An arginine in a helix, just ahead of a glycine and a phenylalanine, marks this site on N-acetylmuramoyl-L-alanine amidase from Enterobacterales, an enzyme that cleaves the bacterial cell wall. The designs that follow are variants of a 68-residue minibinder. All structures and binding outcomes here are computed predictions, not experimental measurements.

Target sequence: MSRLINLLIVHCAATANGKALGNAKENAAQVIDRWHKERGFHRASPGNSNGLTSIGYHCVIDTDGTLLTGRDESEVGAHVAGHNATSIGVCMVGTDSFTPAQWATLKSTILRLRDKYRNAEICGHNQFSNKICPGFHVPDWVDGEFAPLPGHIVDPL

Starting binder: MDFVEQLLALPELDDDVRMFIEGNDDFAAYLREQHRRERPEPSAEWARRMFEEFAARHGYPTDFSDFH

The two are predicted to dock like this:
Amino acid sequence: MSRLINLLIVHCAATANGKALGNAKENAAQVIDRWHKERGFHRASPGNSNGLTSIGYHCVIDTDGTLLTGRDESEVGAHVAGHNATSIGVCMVGTDSFTPAQWATLKSTILRLRDKYRNAEICGHNQFSNKICPGFHVPDWVDGEFAPLPGHIVDPL
Amino acid sequence: MDFVEQLLALPELDDDVRMFIEGNDDFAAYLREQHRRERPEPSAEWARRMFEEFAARHGYPTDFSDFH
């Protein structure tokens, strides 16, 4: 049973550009899960078995392009005030510049989600708030056919 | 319509309170219990007060300005 999805929302983690968030002890989704737990988020009825308790995003993309699961797509997220019920949240590690591998994974992920949720609009968090997140203009990215945006590309550190 | 849903439908509800209701099921349950006890009308001011009290009790931040 799936939720009605009308928004695919891109976020950033507000971390150093090109620096992996994951490490030998925790992947990037586990790090973000710990941060969201500390903020008071938790998943009452997890729809998957990834062991994360709190993460508000549905997907996380670390600097090597690794795609990690957060909340199951059937679960309401906690990533955009007022729009969580009908959206999917995809988080890019970094602030406003992302590696070629991250751009490639973001493109493939968003296209897959768009094919699944055919009427969903592709937006950035900054279209619903005064925040800078995800550090680039998502409508320009969409208009550019999902090519990495000039000025927002970084080599992994 | 459930009381928590009525609160979320209020246009003036603070975004921080929305995020916390949507992100913390214990808080949503707390609001339902307070409604059962006090029978308040849905208001953004009451919901903000409940949020601040719950967050203080549990040591959670009440400012989501740095959340992405």

The binder's second helix lies against target loops around Gly40 and Ala78 to Asn84. Its C-terminal tail runs past that arginine, the target's Arg39, and ends beside the target's His11, Tyr57 and His125. Each design is made from, and compared with, the best design so far.

## Design 1: Phe20Gln, Glu22Leu, Phe67Met

In the second helix, Phe20 rests on the target's Gly40 and Glu22 hydrogen-bonds to its Asn84. In the tail, Phe67 lies against the target's His36, Phe41 and His79. Replacing all three ranks worse, and the calculation settles on no reliable binding mode. Two aromatic rings and a hydrogen-bonding group go at once, so the cause cannot be singled out.

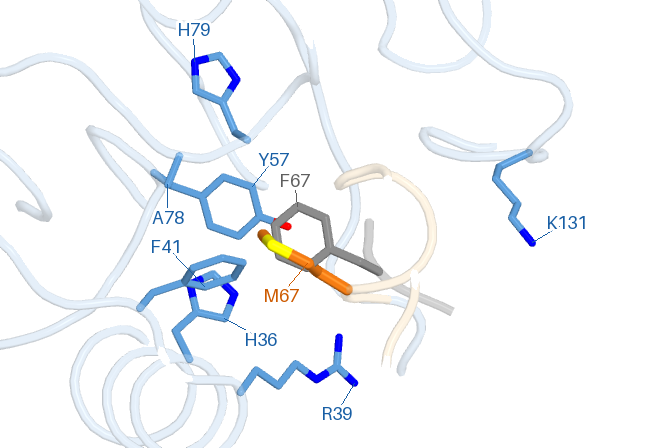
Phe67Met near the target's His36, Phe41 and His79, with the old side chain gray, the new one orange and target residues blue. Only one of the repeated predictions is pictured each time, with dashes for its possible hydrogen bonds; some don't hold up in repeat predictions, and the text doesn't count them.

## Design 2: Glu22His

Glu22, whose only target partner is Asn84, becomes histidine. This design ranks far higher and is the best design so far. His22 keeps the hydrogen bond to Asn84, adds packing against the target's Val76 and Ala78, and bonds through its backbone to the target's Arg71. A flat, polar ring probably suits a spot that offers both a hydrogen-bonding partner and small nonpolar side chains. Nearby, binder Asp25 gains a backbone bond to the target's His42.

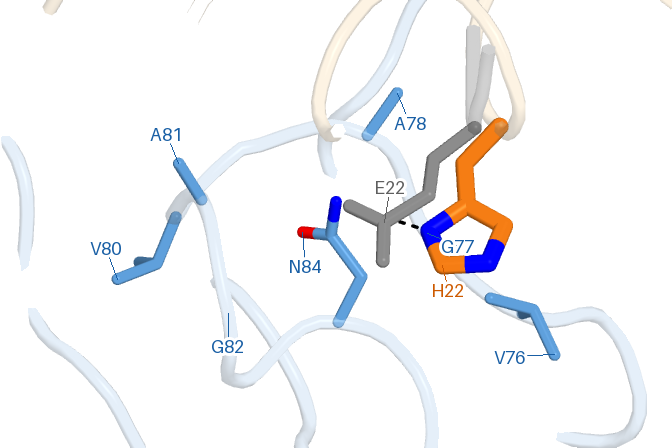
Glu22His among the target's Val76, Ala78 and Asn84.

## Design 3: Gly23Leu

Gly23, in the second helix, makes a backbone-to-backbone hydrogen bond with the target's His42. The calculation strongly disfavors leucine here and cannot place the binder with confidence. The chains probably approach too closely to leave room for a branched side chain.

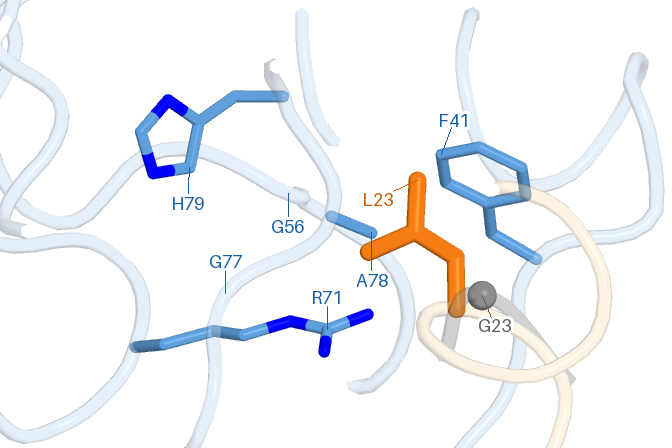
Gly23Leu laid onto the earlier design's pose, near the target's Phe41, Arg71 and Ala78.

## Design 4: His22Asn

Asparagine replaces the histidine that touches the target's Arg71, Val76, Ala78 and Asn84. The result ranks far lower. Asn22 keeps all the same partners, so the contacts do not explain the drop. Perhaps a small amide covers this surface less fully than a ring.

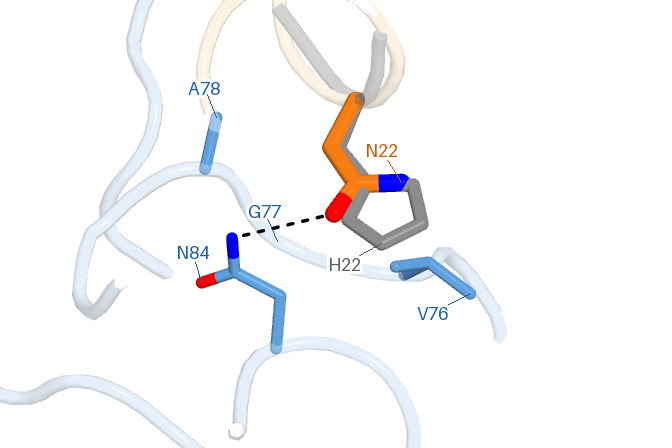
His22Asn beside the target's Val76, Ala78 and Asn84.

## Design 5: His22Trp

The same histidine, set between the target's Val76, Ala78 and Asn84, now becomes tryptophan. It underperforms in silico, though by less than asparagine. Trp22 still meets Arg71, Val76 and Asn84, but loses the Ala78 contact and the hydrogen bond to Asn84. A ring seems useful here, preferably a small one that can make that bond.

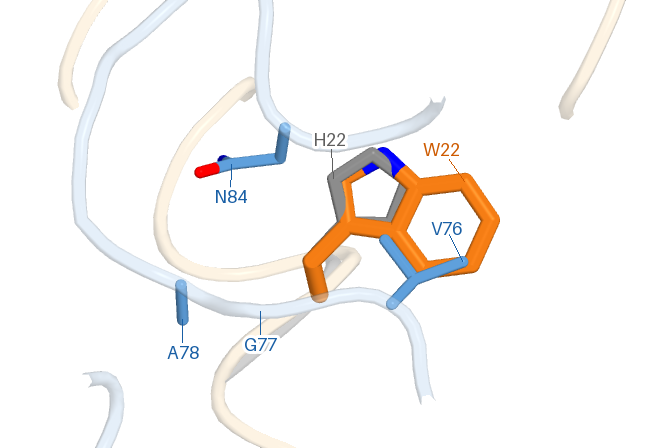
His22Trp beside the target's Val76, Ala78 and Asn84.

## Design 6: Arg18Leu, Asn24Met, Phe64Leu

Arg18 leans on the target's Ala81, Asn24 hydrogen-bonds to the backbone of its Gly40, and Phe64 lies against its Arg39 and Phe41. With all three made aliphatic, the design ranks far worse. No dependable pose emerges. Methionine cannot reproduce the amide's hydrogen bond and leucine lacks a flat aromatic face, either of which may matter.

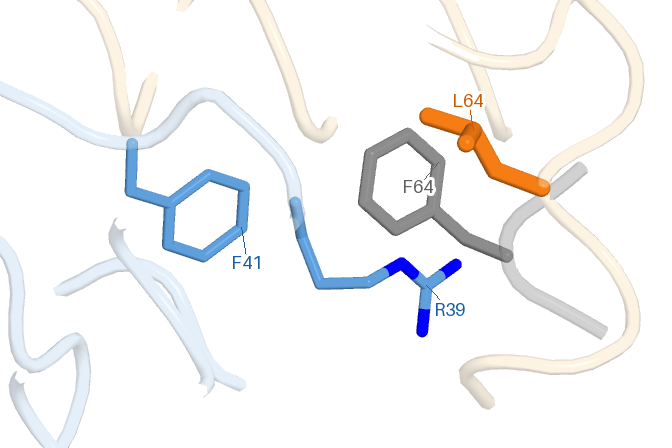
Phe64Leu laid onto the earlier design's pose, beside the target's Arg39 and Phe41.

## Design 7: Arg18Leu, Ser65Glu, Phe67Glu

Arg18, on the target's Ala81, again becomes leucine. In the tail, Ser65 grazes the target's Lys131, and Phe67 sits among its His36, Phe41 and His79. The combination is heavily disfavored, with no clear placement on the target. Putting a charge into that cluster of rings is a plausible cause, though it is not tested alone.

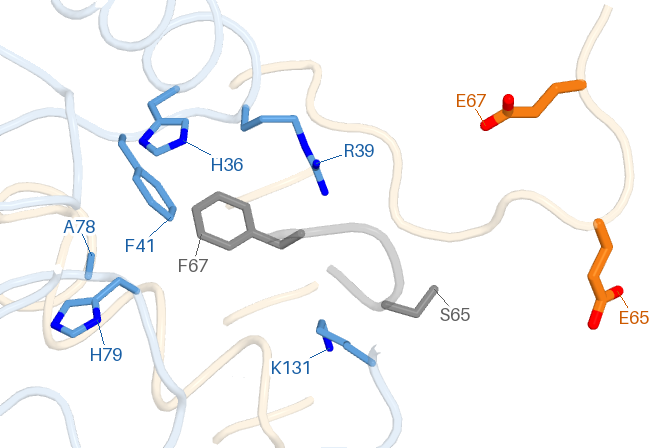
Phe67Glu and Ser65Glu laid onto the earlier design's pose, near the target's His36, Phe41, His79 and Lys131.

## Design 8: Phe20Tyr, Phe64Tyr, Asp66Gln

Phe20 contacts the target's Gly40 and Phe41, Phe64 contacts its Arg39 and Phe41, and Asp66 forms a salt bridge with Arg39. The edited binder ranks much lower. Tyr20 adds a hydrogen bond to the Arg39 backbone, but Tyr64 leaves Phe41 and the neutral Gln66 finds no lasting partner. The losses in the tail may outweigh the new bond.

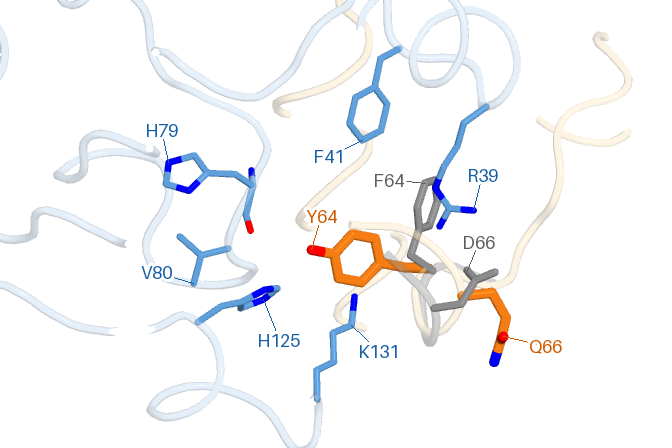
Phe64Tyr and Asp66Gln near the target's Arg39, Phe41 and Lys131.

## Design 9: Phe20Met

This time Phe20, on the target's Gly40 and Phe41, is changed alone. Methionine outperforms it in silico, giving a new best design so far. Met20 touches only Gly40, so added contacts do not account for the gain. A flexible nonpolar chain may fit against the glycine more easily than a rigid ring.

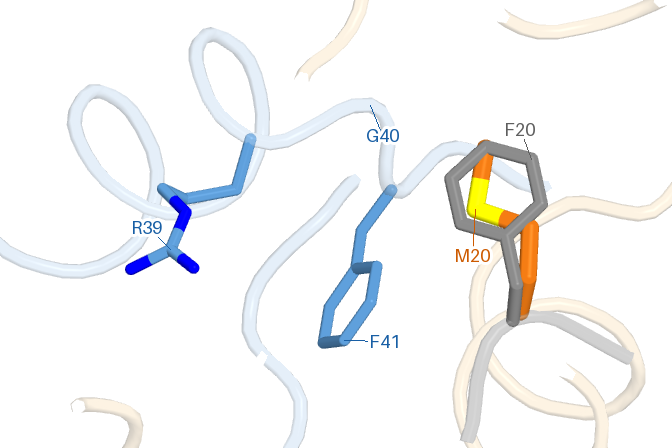
Phe20Met beside the target's Arg39, Gly40 and Phe41.

## Design 10: His68Met

His68, the binder's last residue, packs against the target's Ala14 and Cys133, while its backbone hydrogen-bonds to the target's His11, Tyr57 and His125. With methionine, the design ranks worse. Met68 only brushes the target's His125 and Lys131, and those hydrogen bonds vanish, although binder Ser65 gains one to Lys131. The ring probably helps hold the chain's end where its backbone can bond.

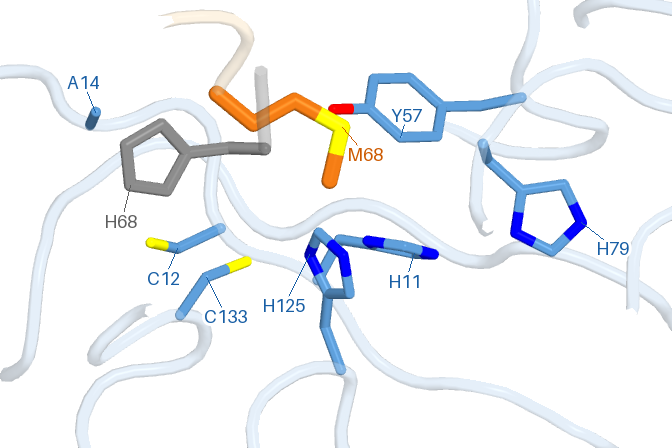
His68Met near the target's His11, Ala14, Tyr57, His125 and Cys133.

## Design 11: Asp25Glu, Ser65Asn, Phe67Leu

Asp25, in the third helix, bonds to the target backbone at His42 and Ala44 and touches its Arg43. Ser65 lightly meets the target's Lys131, and Phe67 rests on its His36 and Phe41. The calculation disfavors this set of edits. Glu25 merely touches Ala44, Leu67 trades His36 for the target's Arg39, and Asn65 makes a backbone bond to Lys131. The longer acid's lost bonds or the missing ring could be responsible.

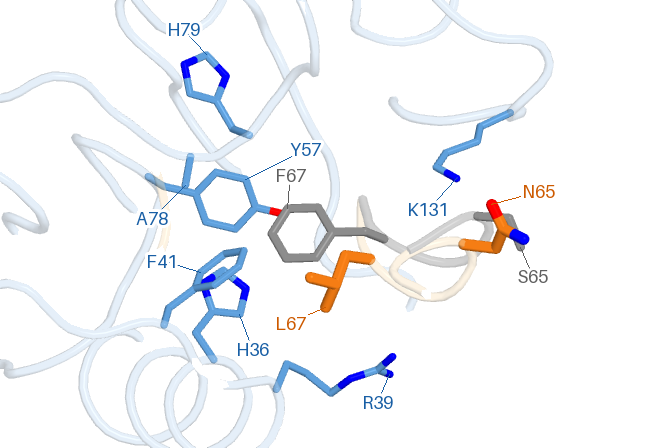
Phe67Leu and Ser65Asn near the target's His36, Arg39, Phe41 and Lys131.

## Design 12: Arg18Val, Pro61Trp, His68Tyr

Arg18 touches the target's Ala81, Pro61 its Arg39, and His68 the pocket around its His11 and Cys133. This variant falls far lower in the ranking. Tyr68 keeps the terminal hydrogen bonds and also reaches the target's Cys12, and Val18 still meets Ala81. Trp61, however, scarcely contacts Arg39, and binder Met19 loses the target's Val80. The cost may therefore lie away from the terminus, perhaps in removing a proline that shapes the tail.

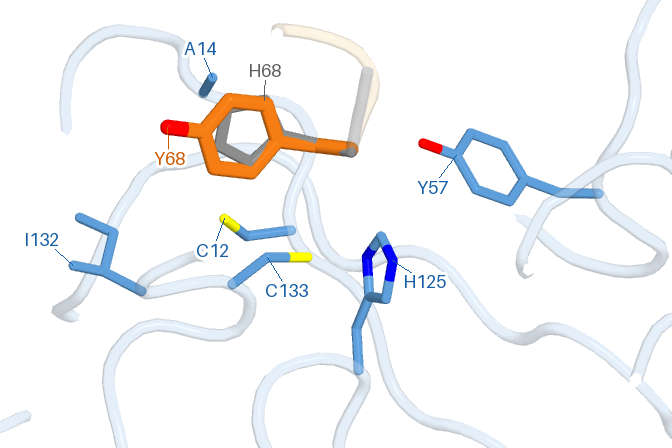
His68Tyr near the target's Cys12, Ala14, Tyr57, His125 and Cys133.

## Design 13: Asp25Glu, Phe67Leu, His68Gln

These edits change Asp25 on the target's His42 to Ala44 loop, Phe67 on its His36 and Phe41, and His68 in the terminal pocket. The design ranks far worse, and its position on the target is uncertain. It shares two edits with design 11, which hints that losing the terminal ring adds to the cost, though position 65 also differs.

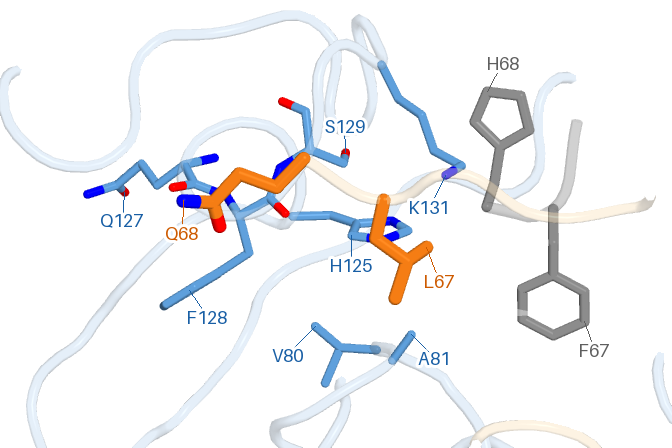
Phe67Leu and His68Gln laid onto the earlier design's pose, with the target's Val80, His125 and Lys131.

## Design 14: Pro61Met, Asp66Asn, Phe67Tyr

Pro61 packs against the target's Arg39, Asp66 pairs with its charge, and Phe67 contacts the target's His36 and Phe41. Together the replacements underperform badly in silico. None of the new residues holds a stable contact, and binder His68 loses its bond to the target's His125. Much of the tail appears to disengage, even though two of the edits are chemically modest.

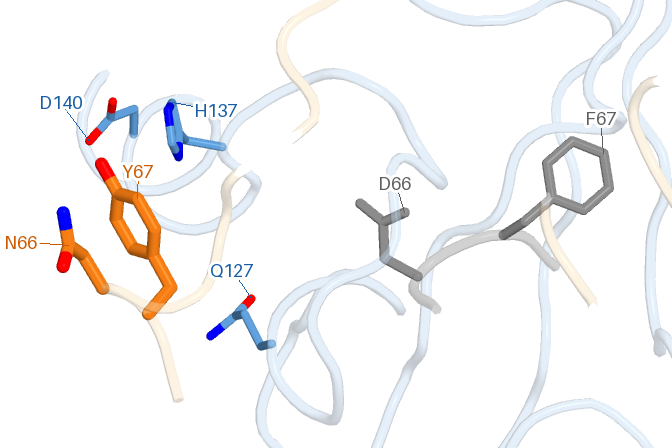
Phe67Tyr and Asp66Asn, with the old binder laid onto the new pose, near the target's Gln127, His137 and Asp140.

## Design 15: Glu12Asp, His22Glu, Tyr60Leu

Glu12 lies in a loop with no regular target contact, His22 meets the target's Arg71, Val76 and Asn84, and Tyr60 rests on its Gly40. The calculation ranks this design much lower. Asp12 stays free and Leu60 keeps Gly40. Glu22 bonds to the target's Gly82 and Asn84 but loses Arg71 and Val76, while binder Asp25 loses its hydrogen bonds to the target. Reversing the edit of design 2 is the likeliest cause.

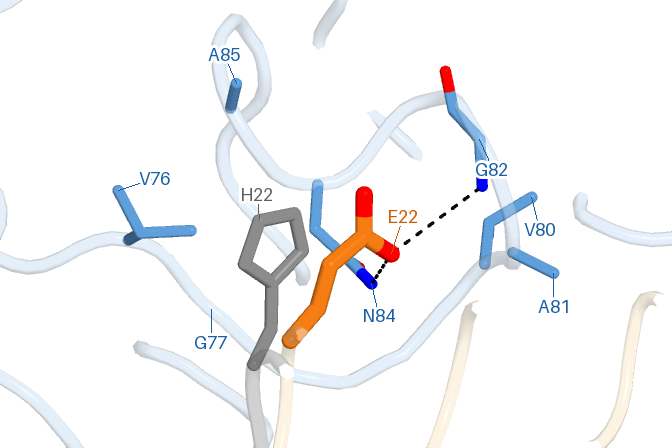
His22Glu near the target's Val76, Gly82 and Asn84.

## Design 16: Glu12Asp, Arg18Phe, Tyr60Trp

The noncontacting Glu12 is shortened, while Arg18, on the target's Ala81, and Tyr60, on its Gly40, become large nonpolar aromatics. This design is strongly disfavored. The binder shifts, with Phe18 against the target's Trp35, Glu38 and Arg39, and Trp60 against its Thr95 and Asp96. The new rings may encourage a different, poorer arrangement.

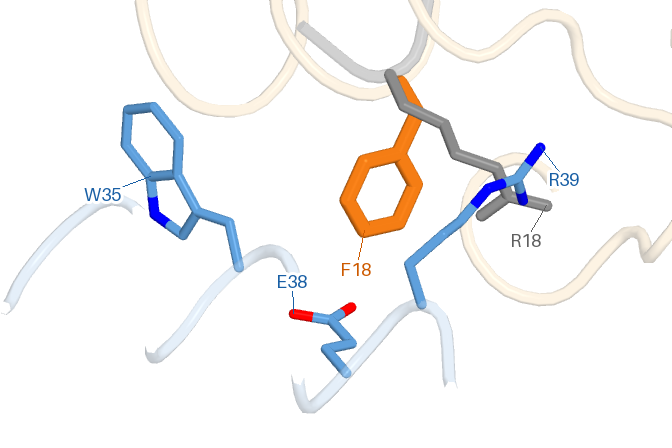
Arg18Phe, with the old binder laid onto the new pose, beside the target's Trp35, Glu38 and Arg39.

## Design 17: Asn24Ser, Asp25Tyr, Glu45Ala

Asn24 hydrogen-bonds to the backbone of the target's Gly40, Asp25 follows its His42 to Ala44 loop, and Glu45, in the fourth helix, makes no lasting target contact. The design ranks better and becomes the best design so far. Ser24 preserves the Gly40 bond, Tyr25 keeps the His42 backbone bond and packs on Ala44, and Ala45 stays off the interface. Binder Asp26 now hydrogen-bonds to His42, and Tyr60 reaches the target's Arg39. A closer fit along the loop may explain the gain, but no single edit can be credited.

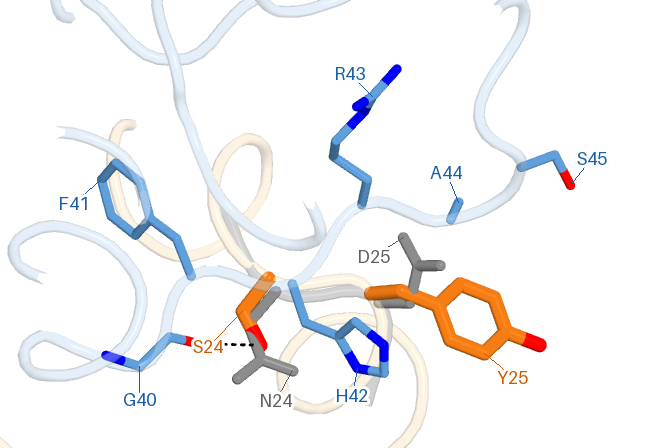
Asp25Tyr and Asn24Ser along the target's Gly40, His42, Arg43 and Ala44.

## Design 18: Tyr60Trp

Tyr60, lying on the target's Arg39 and Gly40, is enlarged to tryptophan. The variant ranks lower. Trp60 keeps both partners and binder Met19 gains the target's Phe41, but Arg18 loses the target's Ala81 and Phe64 loses its backbone bond to the target's Lys131. The larger ring may tilt the binder and loosen contacts elsewhere.

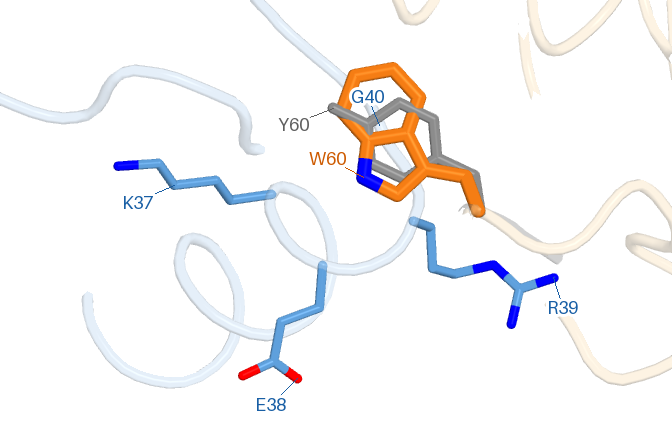
Tyr60Trp beside the target's Arg39 and Gly40.

## What the predictions favor

Design 17 is the best overall, carrying Phe20Met, Glu22His, Asn24Ser, Asp25Tyr and Glu45Ala. It ranks far above the starting binder, and its interface is predicted with confidence.

Final binder: MDFVEQLLALPELDDDVRMMIHGSYDFAAYLREQHRRERPEPSAAWARRMFEEFAARHGYPTDFSDFH

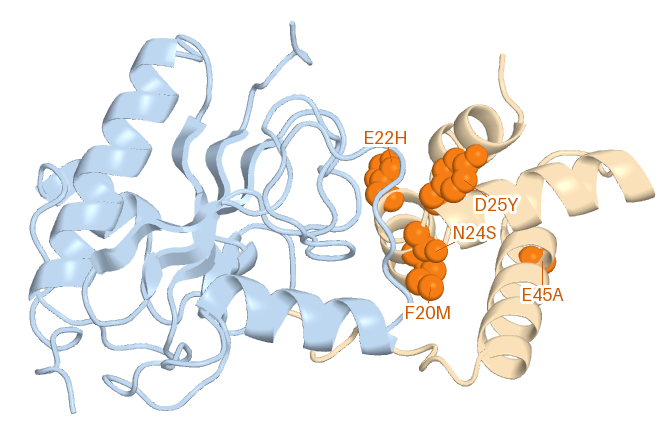
The final complex, with the target pale blue, the binder pale orange and the side chains that differ from the start as orange spheres.

In the binder's second helix, the predictions favor histidine at 22, a small polar ring that covers the target's Val76 and bonds to its Asn84. They favor glycine over leucine at 23, where the backbones meet, and methionine over phenylalanine at 20, against the target's Gly40. Met19 covers the target's Ala78 to Ala81, but is never varied. Just beyond, a small hydrogen-bonding residue at 24 and tyrosine at 25 are favored as part of a group, with Asp26 engaging the target's His42.

In the tail, the predictions favor the original residues: Tyr60 and Pro61 on the target's Arg39, Phe64 and Phe67 around its Phe41, and His68 with its backbone bonded to the target's His11, Tyr57 and His125. The case for 61, 64 and 67 rests on combined edits. So does that for Asp66, whose salt bridge is absent from the final model.

The clearest things to avoid are bulk at 23, glutamate, asparagine or tryptophan at 22, tryptophan at 60 and methionine at 68. Every design that replaces Arg18 or Phe67 also ranks lower, though always alongside other edits.